The target is a DUF6197 family protein from Streptomyces.

Target sequence: MVTLSVTRSRIAAVLNGTADLLEAEGWDPERNSVIFAIDRAAGYVPGKGGSDAEQTTLDAWDALVTHLDGQLVVLWERTPGRTQLQVVTALRRSAVEVMAS

Starting nanobody binder, numbered sequentially along the chain: EVQLLESGGGLVQPGGSLRLSCAASGFPVSVSTKYWVRQAPGKGPEWVSTITHKGGTTYYADSVKGRFTISRDNSKNTLYLQMNSLRAEDTAVYYCAKDYIDRYYNMLGYRGQGTLVTVSS

A model of the two together, with the target as the first chain:
């Protein structure tokens, strides 16, 4: 709420961290997708949520959705011909846009 | 238990209108970003529309822009899709989906039966 600039920095760090993970491990829409990498970058453990990590993950996901003009990320990353470079670029551009907002 | 239940589908003539509903239970409809997705027989799922949880910004696939309107009514805990100027290519099962803290409930893994829209003469 009153900490929006700190919150934006954390969201951008999650988005860039997600891009770093996918570059290091290899992106795969079935085995190492954006949804799984973003949770790890935010420190969110499925089924054992901390409120800060959960909120950061949700906000980072929403930032990516906003960058993609509302598209559902799960379907977008499974689009035929989608490449790792496109996915990483979207994550990094989303981080830039979060900081500029 | 967290659930989304679609309704309002049916048979309609080209040029007609339908309003789909998605009743939410176990959580407020306003908590997370919501989506409509459709799947025509024998085809893969297609994103249709999004409403964000913050600010309620709406987005539409190009194929439906100007004809469909997504909205939500927090007092009824319900998401809507108003579909106007329906065409044969809009024939599909329509699903609502949410962007959720627990990613195990993403759209691909947690679809109900949906609601069938058939646009035919």
């Amino acid at each position: 709420m009153v900490t929006l600039s700190v919150t934006r920095s954390r969201i951008a760090a999650v988005l860039n961290g997600t891009a770093d993970l996918l570059e290091a491990e290899g992106w795969d829409p079935e085995r190492n997708s954006v949804i799984f990498a973003i949770d790890r970058a935010a420190g969110y453990v499925p089924g054992k949520g901390g409120s800060d990590a959960e909120q950061t993950t949700l906000d980072a996901w929403d930032a990516l959705v906003t960058h993609l003009d509302g598209q559902l990320v799960v379907l977008w990353e499974r689009t035929p011909g989608r490449t790792q470079l496109q996915v990483v670029t979207a994550l990094r551009r989303s981080a830039v846009e979060v900081m500029a907002s | 238990e967290v659930q989304l239940l679609e309704s309002g589908g049916g048979l309609v003539q080209p040029g007609g209108s339908l309003r789909l509903s998605c009743a939410a239970s176990g959580f407020p409809v306003s908590v997370s970003t919501k989506y409509w997705v459709r799947q025509a027989p024998g085809k893969g799922p297609e994103w249709v529309s999004t409403i964000t949880h913050k600010g309620g910004t709406t987005y539409y696939a190009d194929s439906v822009k100007g004809r469909f309107t997504i909205s939500r009514d927090n007092s009824k805990n319900t998401l809507y899709l108003q579909m106007n100027s329906l065409r044969a290519e809009d024939t599909a099962v329509y699903y609502c989906a949410k962007d959720y803290i627990d990613r195990y409930y993403n759209m691909l893994g947690y679809r109900g039966q949906g609601t069938l829209v058939t646009v035919s003469s």

All structures and effects on binding described here are computed predictions, and none comes from a laboratory measurement.

Problem: What does histidine in place of Thr50, in the binder's CDR2 loop, do?

Solution: It is predicted to weaken binding greatly. Thr50 rests against target Gly70 and hydrogen-bonds to its backbone, whereas the histidine variant cannot be placed reliably on the target. The ring may be too bulky for so close an approach. The starting sequence remains the working design.

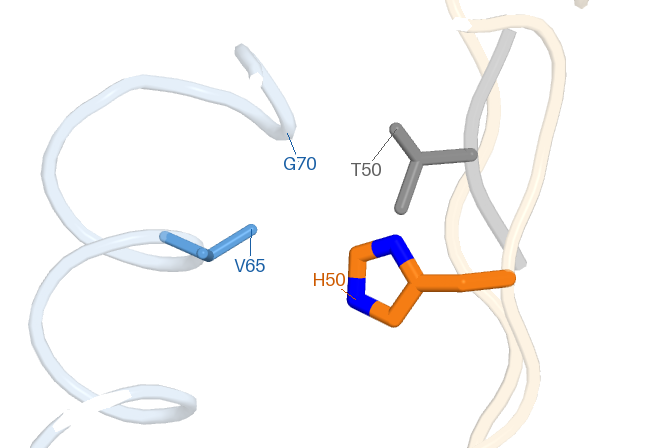
Histidine in place of Thr50, with the old side chain gray, the new one orange, and target Val65 and Gly70 blue. Here and below, any dashes link polar atoms that lie close in one sampled model; the text counts only contacts that most of the models share.

Problem: How does the binder fare with arginine in place of His53, also in CDR2?

Solution: This swap is predicted to strengthen binding greatly. His53 makes a hydrogen bond to target Asp62, while arginine forms salt bridges with target Asp59 and Asp62 and lies against Leu58. A long, positively charged side chain appears well suited to this acidic helix face. Arg53 joins the working design.

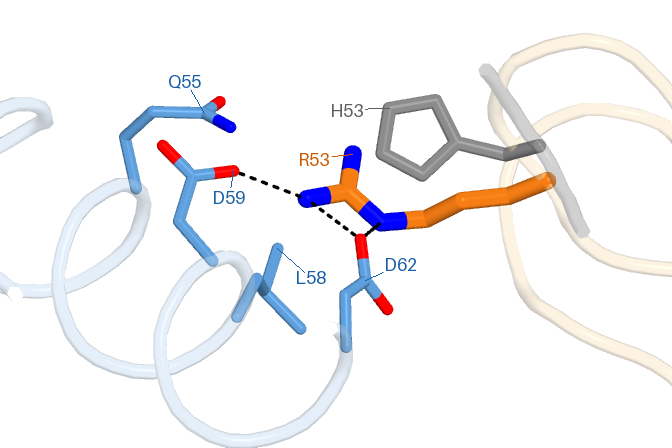
Arginine in place of His53, with target Gln55, Leu58, Asp59 and Asp62.

Problem: What follows from proline in place of Met107 in the binder's CDR3?

Solution: Predicted binding is about the same. Methionine touches target Leu72, and proline meets target Arg78 instead, perhaps trading one modest contact for another. The working design keeps Met107.

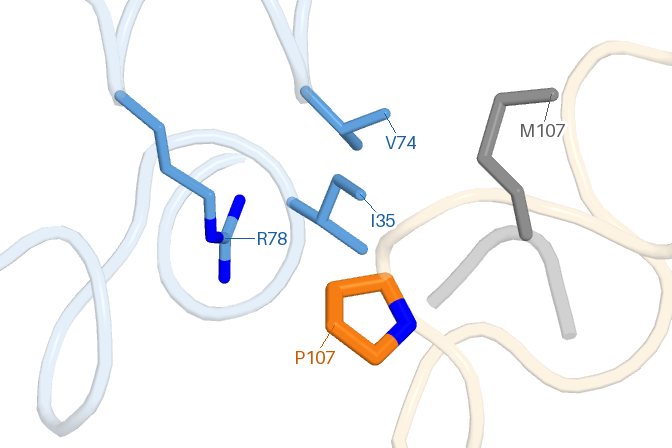
Proline in place of Met107, with the old binder overlaid on the new pose near target Ile35, Val74 and Arg78.

Problem: What if the binder has asparagine in place of Thr33 in CDR1 and proline in place of Asp102 in CDR3?

Solution: Together they are predicted to strengthen binding. Asn33 hydrogen-bonds to target Asp62, which Thr33 only brushes in the working design. Asp102 grazes target Ile35 and Val74, whereas Pro102, in a shifted pose, sits against target Tyr44 and Leu58 and makes a backbone hydrogen bond to Tyr44. Asparagine's longer reach and proline's nonpolar ring could each contribute, and both are carried forward.

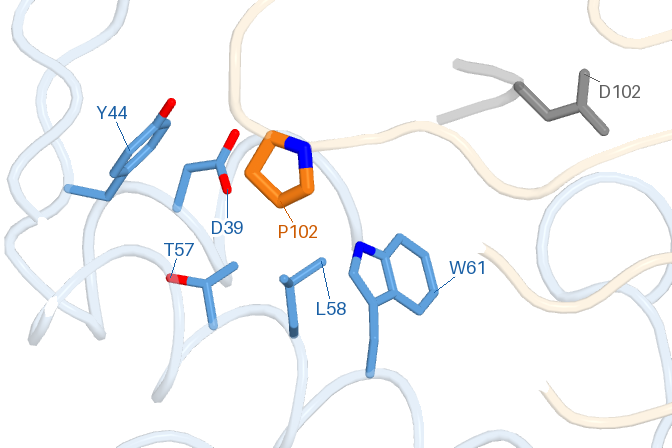
Proline in place of Asp102, with the old binder overlaid on the new pose near target Tyr44, Leu58 and Trp61.

Problem: On this new background, what is the effect of proline in place of the binder's Met107?

Solution: Binding is again predicted to change little. Neither residue holds a steady contact with the target here, which may explain the indifference. Elsewhere, binder Tyr100 gains contact with target Thr57 and Trp61, and binder Pro102 with target Glu54, without evident benefit. Met107 stays.

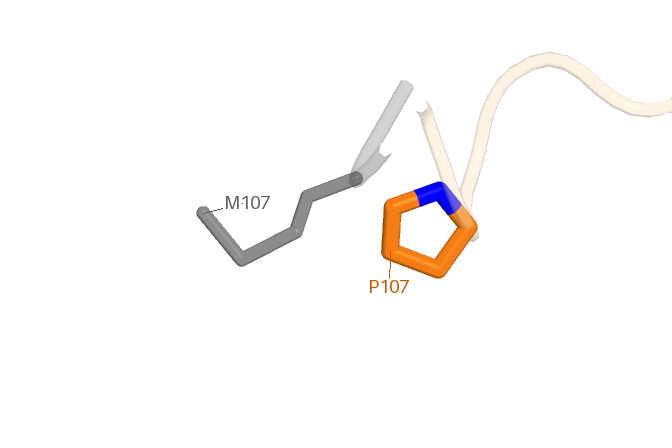
Proline in place of Met107, with no target residue close enough to draw.

Problem: How does a design do with tryptophan in place of Tyr100 and valine in place of Tyr110, both in CDR3?

Solution: The pair leaves predicted binding roughly level. Trp100 keeps the tyrosine's contact with target Ile35 and adds Thr57, while the shorter Val110 loses touch with target Leu72. A gain may offset a loss, or both may be unimportant. Neither swap is kept.

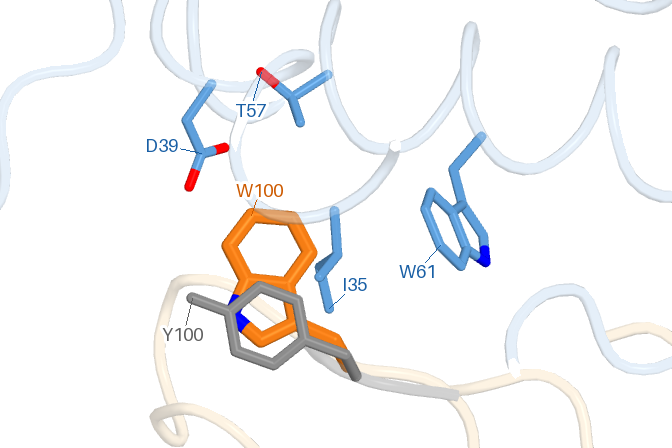
Tryptophan in place of Tyr100, with target Ile35, Asp39, Thr57 and Trp61.

Problem: What comes of asparagine in place of Tyr59 in CDR2, together with tyrosine in place of Pro102 in CDR3?

Solution: This design is predicted to weaken binding sharply. Asn59 still lies against target Asp69 and Gly70, and adds a hydrogen bond to the Asp69 backbone. Tyr102 gives up proline's hold on target Tyr44 and Leu58 and only skims Asp39 and Pro46. Losing either the proline's fit or the broad ring at position 59 could be responsible, and both swaps are dropped.

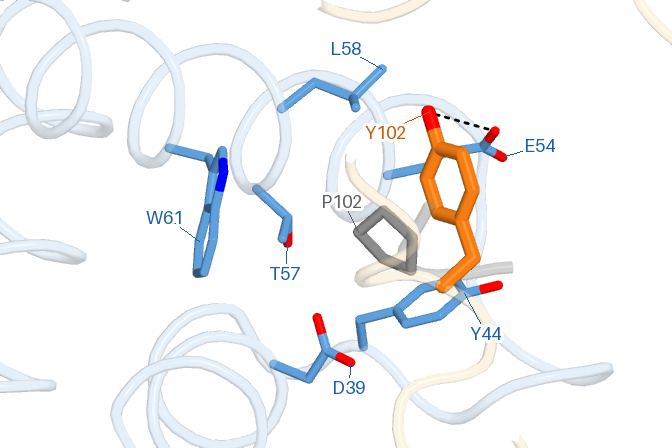
Tyrosine in place of Pro102, with target Asp39, Tyr44 and Leu58.

Problem: Does phenylalanine in place of Tyr104, in the binder's CDR3, alter anything?

Solution: No real change in binding is predicted. Neither ring engages the target steadily, so the tyrosine's hydroxyl group seems dispensable. The neighbouring binder Tyr105 picks up a contact with target Phe36, but the working design stays as it is.

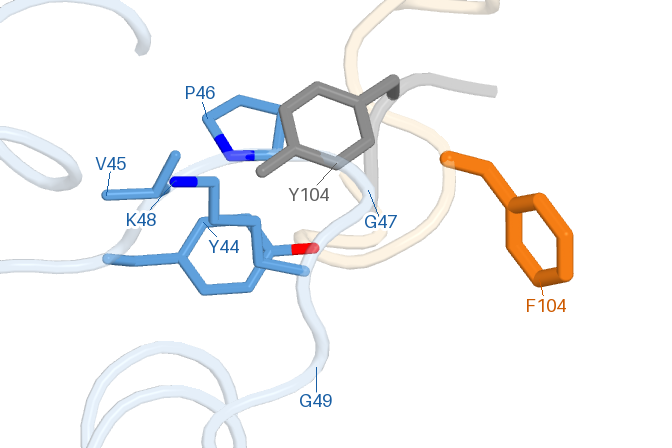
Phenylalanine in place of Tyr104, with the target stretch from Tyr44 to Gly49.

Problem: What happens with tyrosine in place of Asn33 in CDR1 and valine in place of Tyr100 in CDR3?

Solution: The two are predicted to weaken binding by a wide margin. Tyr33 keeps the hydrogen bond to target Asp62 and presses against Asp62 and Val65. Val100 reaches target Trp61 and Val74 as well as Ile35, and binder Ile101 gains target Leu58. These added contacts do not explain the loss. Neither swap goes forward.

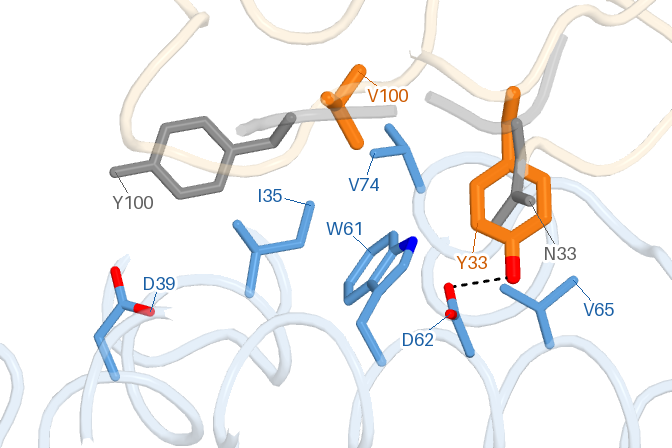
Tyrosine in place of Asn33 and valine in place of Tyr100, with target Ile35, Trp61, Asp62, Val65 and Val74.

Problem: How does the binder respond to asparagine in place of Asp99 and isoleucine in place of Arg103, both in CDR3?

Solution: The combination is predicted to weaken binding. Asp99 has only glancing contact with target Val65 and Leu72, while Asn99 leans on target Trp61 and hydrogen-bonds to it. Ile103 meets target Phe36 but forfeits arginine's salt bridge with target Glu54. That lost charge pair might contribute, though this design cannot separate the swaps. Both are set aside.

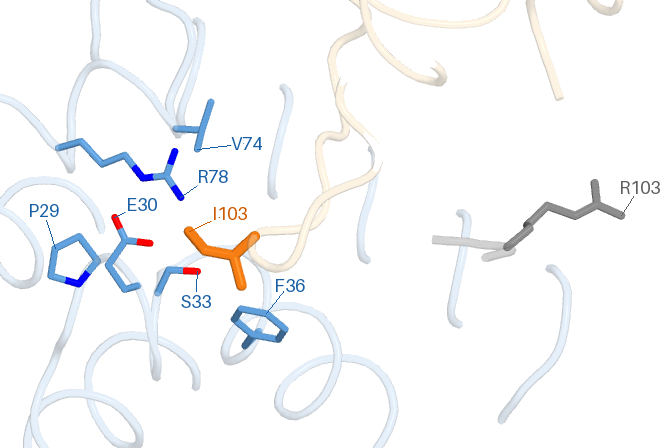
Isoleucine in place of Arg103, with the old binder overlaid on the new pose near target Ser33, Phe36 and Arg78.

Problem: What is the result of threonine in place of Asn33 in CDR1, paired with asparagine in place of Tyr59 in CDR2?

Solution: Much weaker binding is predicted. Thr33 loses the hydrogen bond to target Asp62 and scarcely reaches it or Val65. Asn59 again keeps contact with target Asp69 and Gly70 and bonds to the Asp69 backbone, while binder Pro102 gains target Glu54. The new bond apparently cannot make up for the missing one, the missing aromatic ring, or both. The working design is unchanged.

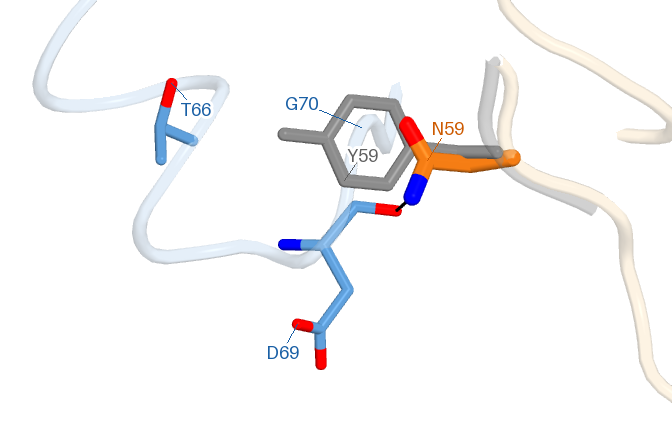
Asparagine in place of Tyr59, with target Thr66, Asp69 and Gly70.

Problem: What about tryptophan in place of Tyr35 in CDR1, along with asparagine in place of Tyr59 in CDR2?

Solution: These swaps are predicted to weaken binding severely. In the working design, Tyr35 rests on target Leu72 and Tyr59 covers target Asp69 and Gly70. The variant has no dependable pose from which to read contacts. Changing two rings that face the same target loop may spoil the fit, and both tyrosines stay.

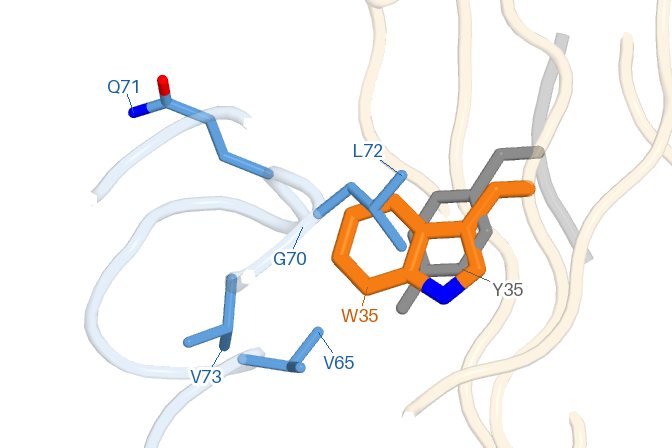
Tryptophan in place of Tyr35, with target Val65, Gly70, Gln71 and Leu72.

Problem: Where do histidine in place of Tyr35 in CDR1 and phenylalanine in place of Arg53 in CDR2 lead?

Solution: Predicted binding falls steeply, and how this variant sits on the target is uncertain. Phenylalanine has no charge to sustain arginine's salt bridges with target Asp59 and Asp62, and histidine offers target Leu72 a smaller, more polar ring. Either could account for the fall, and neither is adopted.

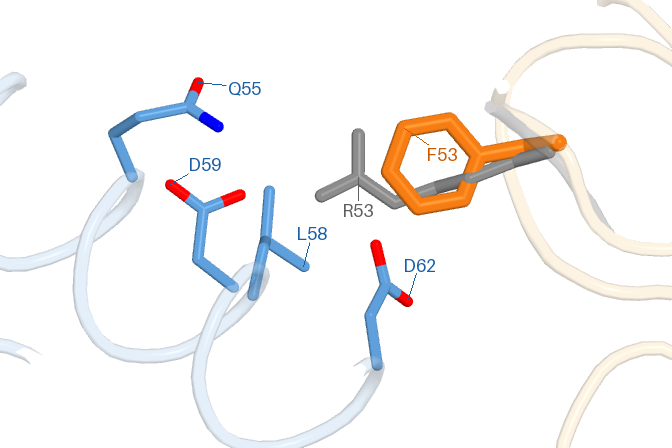
Phenylalanine in place of Arg53, overlaid on the earlier design's pose near target Leu58, Asp59 and Asp62.

Problem: What does proline in place of the binder's Arg103 do on its own?

Solution: Binding is predicted to hold about steady. The salt bridge with target Glu54 disappears, and proline only grazes target Tyr44. The pose shifts, however, and binder Tyr105 now touches and hydrogen-bonds to target Asp39, which may compensate. The bridge therefore looks replaceable, although the working design retains Arg103.

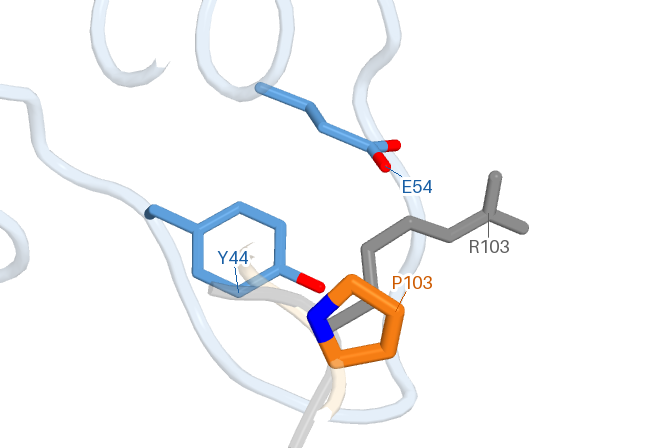
Proline in place of Arg103, with target Tyr44 and Glu54.

Problem: How does a design fare with asparagine in place of Tyr35 in CDR1 and isoleucine in place of Asp99 in CDR3?

Solution: It is predicted to weaken binding greatly, and it yields no trustworthy pose. Before the swaps, Tyr35 lies against target Leu72, while Asp99 lightly touches target Val65 and Leu72. A small polar amide is plausibly a poor partner for leucine, but the branched Ile99 may also interfere. Both swaps are discarded.

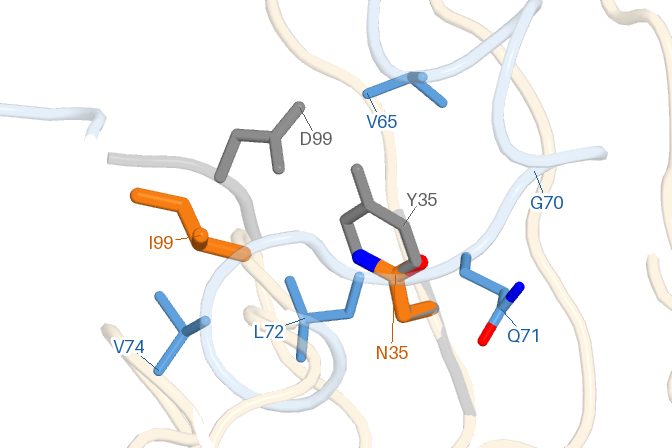
Asparagine in place of Tyr35 and isoleucine in place of Asp99, overlaid on the earlier design's pose near target Val65, Leu72 and Val74.

Problem: What follows from methionine in place of Lys34 in CDR1 and proline in place of Tyr100 in CDR3?

Solution: This pair is predicted to strengthen binding. Position 34 makes no steady target contact with either residue. Where Tyr100 touches target Ile35, Pro100 nestles against Ile35, Trp61 and Val74, and binder Ile101 gains target Leu58. The Val100 design makes these same contacts yet fares badly alongside Tyr33, so they do not guarantee a gain. Proline may stiffen the loop usefully, or Met34 may act within the binder. Both enter the working design.

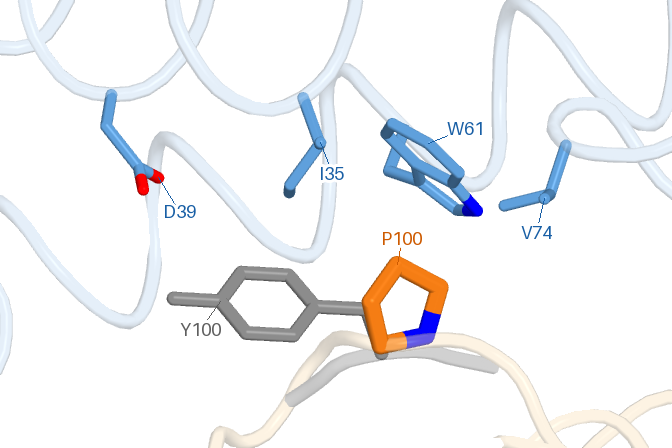
Proline in place of Tyr100, with target Ile35, Asp39, Trp61 and Val74.

Problem: What is the effect of arginine in place of Tyr105 in the binder's CDR3?

Solution: Predicted binding hardly moves. Tyr105 has no steady target partner, whereas arginine touches target Ile35 and forms a salt bridge with Asp39. Among other rearrangements, binder Arg103 loses its own bridge to that aspartate, binder Ile101 leaves target Ile35 and Trp61, and binder Asp99 nears the like-charged target Asp62. Gains and losses seem to cancel, and Tyr105 stays.

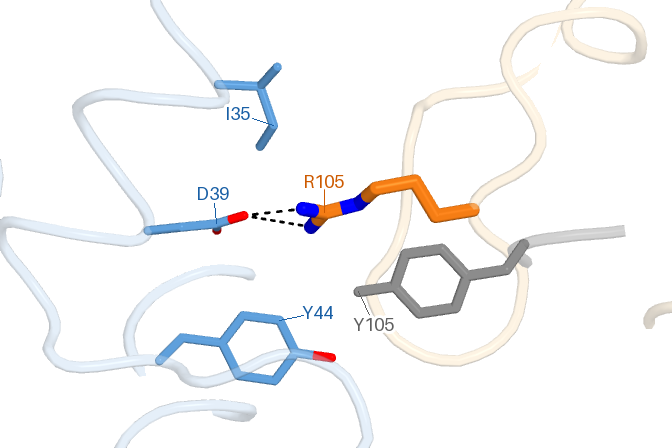
Arginine in place of Tyr105, with the old binder overlaid on the new pose near target Ile35, Asp39 and Tyr44.

Problem: What happens with alanine in place of Tyr35 in CDR1 and valine in place of Ile101 in CDR3?

Solution: The swaps are predicted to weaken binding. Ala35 still touches target Leu72, but Val101 only brushes target Leu58, where isoleucine fits against Ile35, Leu58 and Trp61. Binder Pro45 and Asp99 also lose target Leu75 and Trp61, respectively. Smaller side chains probably loosen the nonpolar fit, despite new contacts from binder Pro102, Arg103 and Met107. Neither swap is kept.

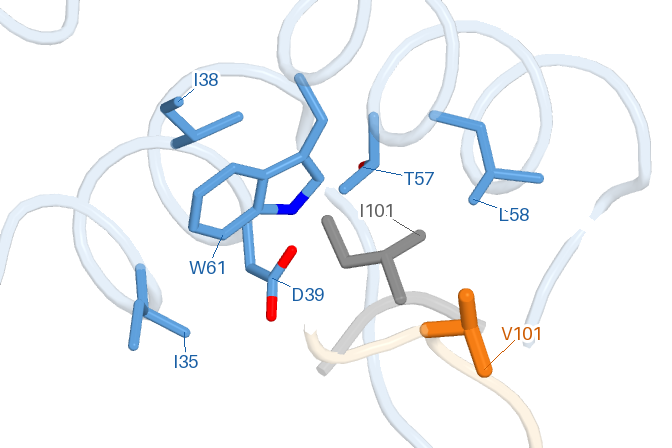
Valine in place of Ile101, with target Ile35, Leu58 and Trp61.

The best design overall carries Asn33, Met34, Arg53, Pro100 and Pro102. It is predicted to bind far more strongly than the start, with a confidently modelled interface.

Final sequence: EVQLLESGGGLVQPGGSLRLSCAASGFPVSVSNMYWVRQAPGKGPEWVSTITRKGGTTYYADSVKGRFTISRDNSKNTLYLQMNSLRAEDTAVYYCAKDPIPRYYNMLGYRGQGTLVTVSS

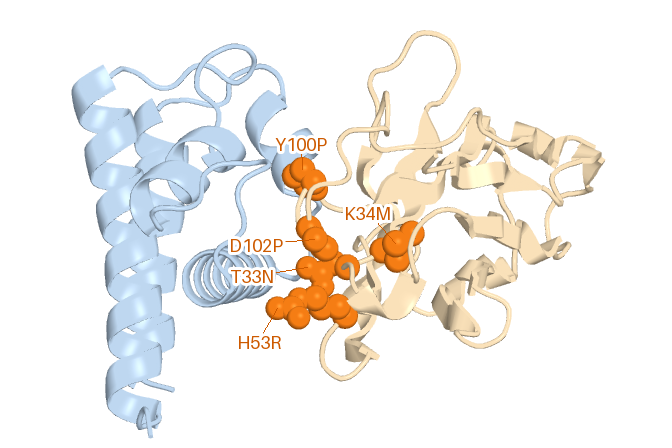
The whole final complex, with the target pale blue, the binder pale orange and the side chains that differ from the start as orange spheres.

Against this target, the predictions favor positive charge and hydrogen-bond donors facing the acidic helix. Binder Arg53, the only swap to give a gain by itself, bridges target Asp59 and Asp62. Beside it, binder Lys54 pairs with target Asp59, and binder Asn33 bonds to target Asp62.

They also favor compact nonpolar side chains over target Ile35, Leu58, Trp61 and Val74, supplied by binder Pro100 and Ile101. Prolines at binder positions 100 and 102 both accompany gains, though each arrives with a second swap. Along the target loop from Asp69 to Leu72, the preferred binder residues are a small, hydrogen-bonding Thr50 and the aromatic Tyr35 and Tyr59, with framework Trp47 also in contact.

The predictions argue against histidine at binder position 50 and, on the evidence of paired swaps only, against replacing Tyr35 or Tyr59, removing the charge at 53 or shortening Ile101. The swaps tried at binder positions 104, 105 and 107 make little difference, and extra contacts alone are no assurance of stronger predicted binding.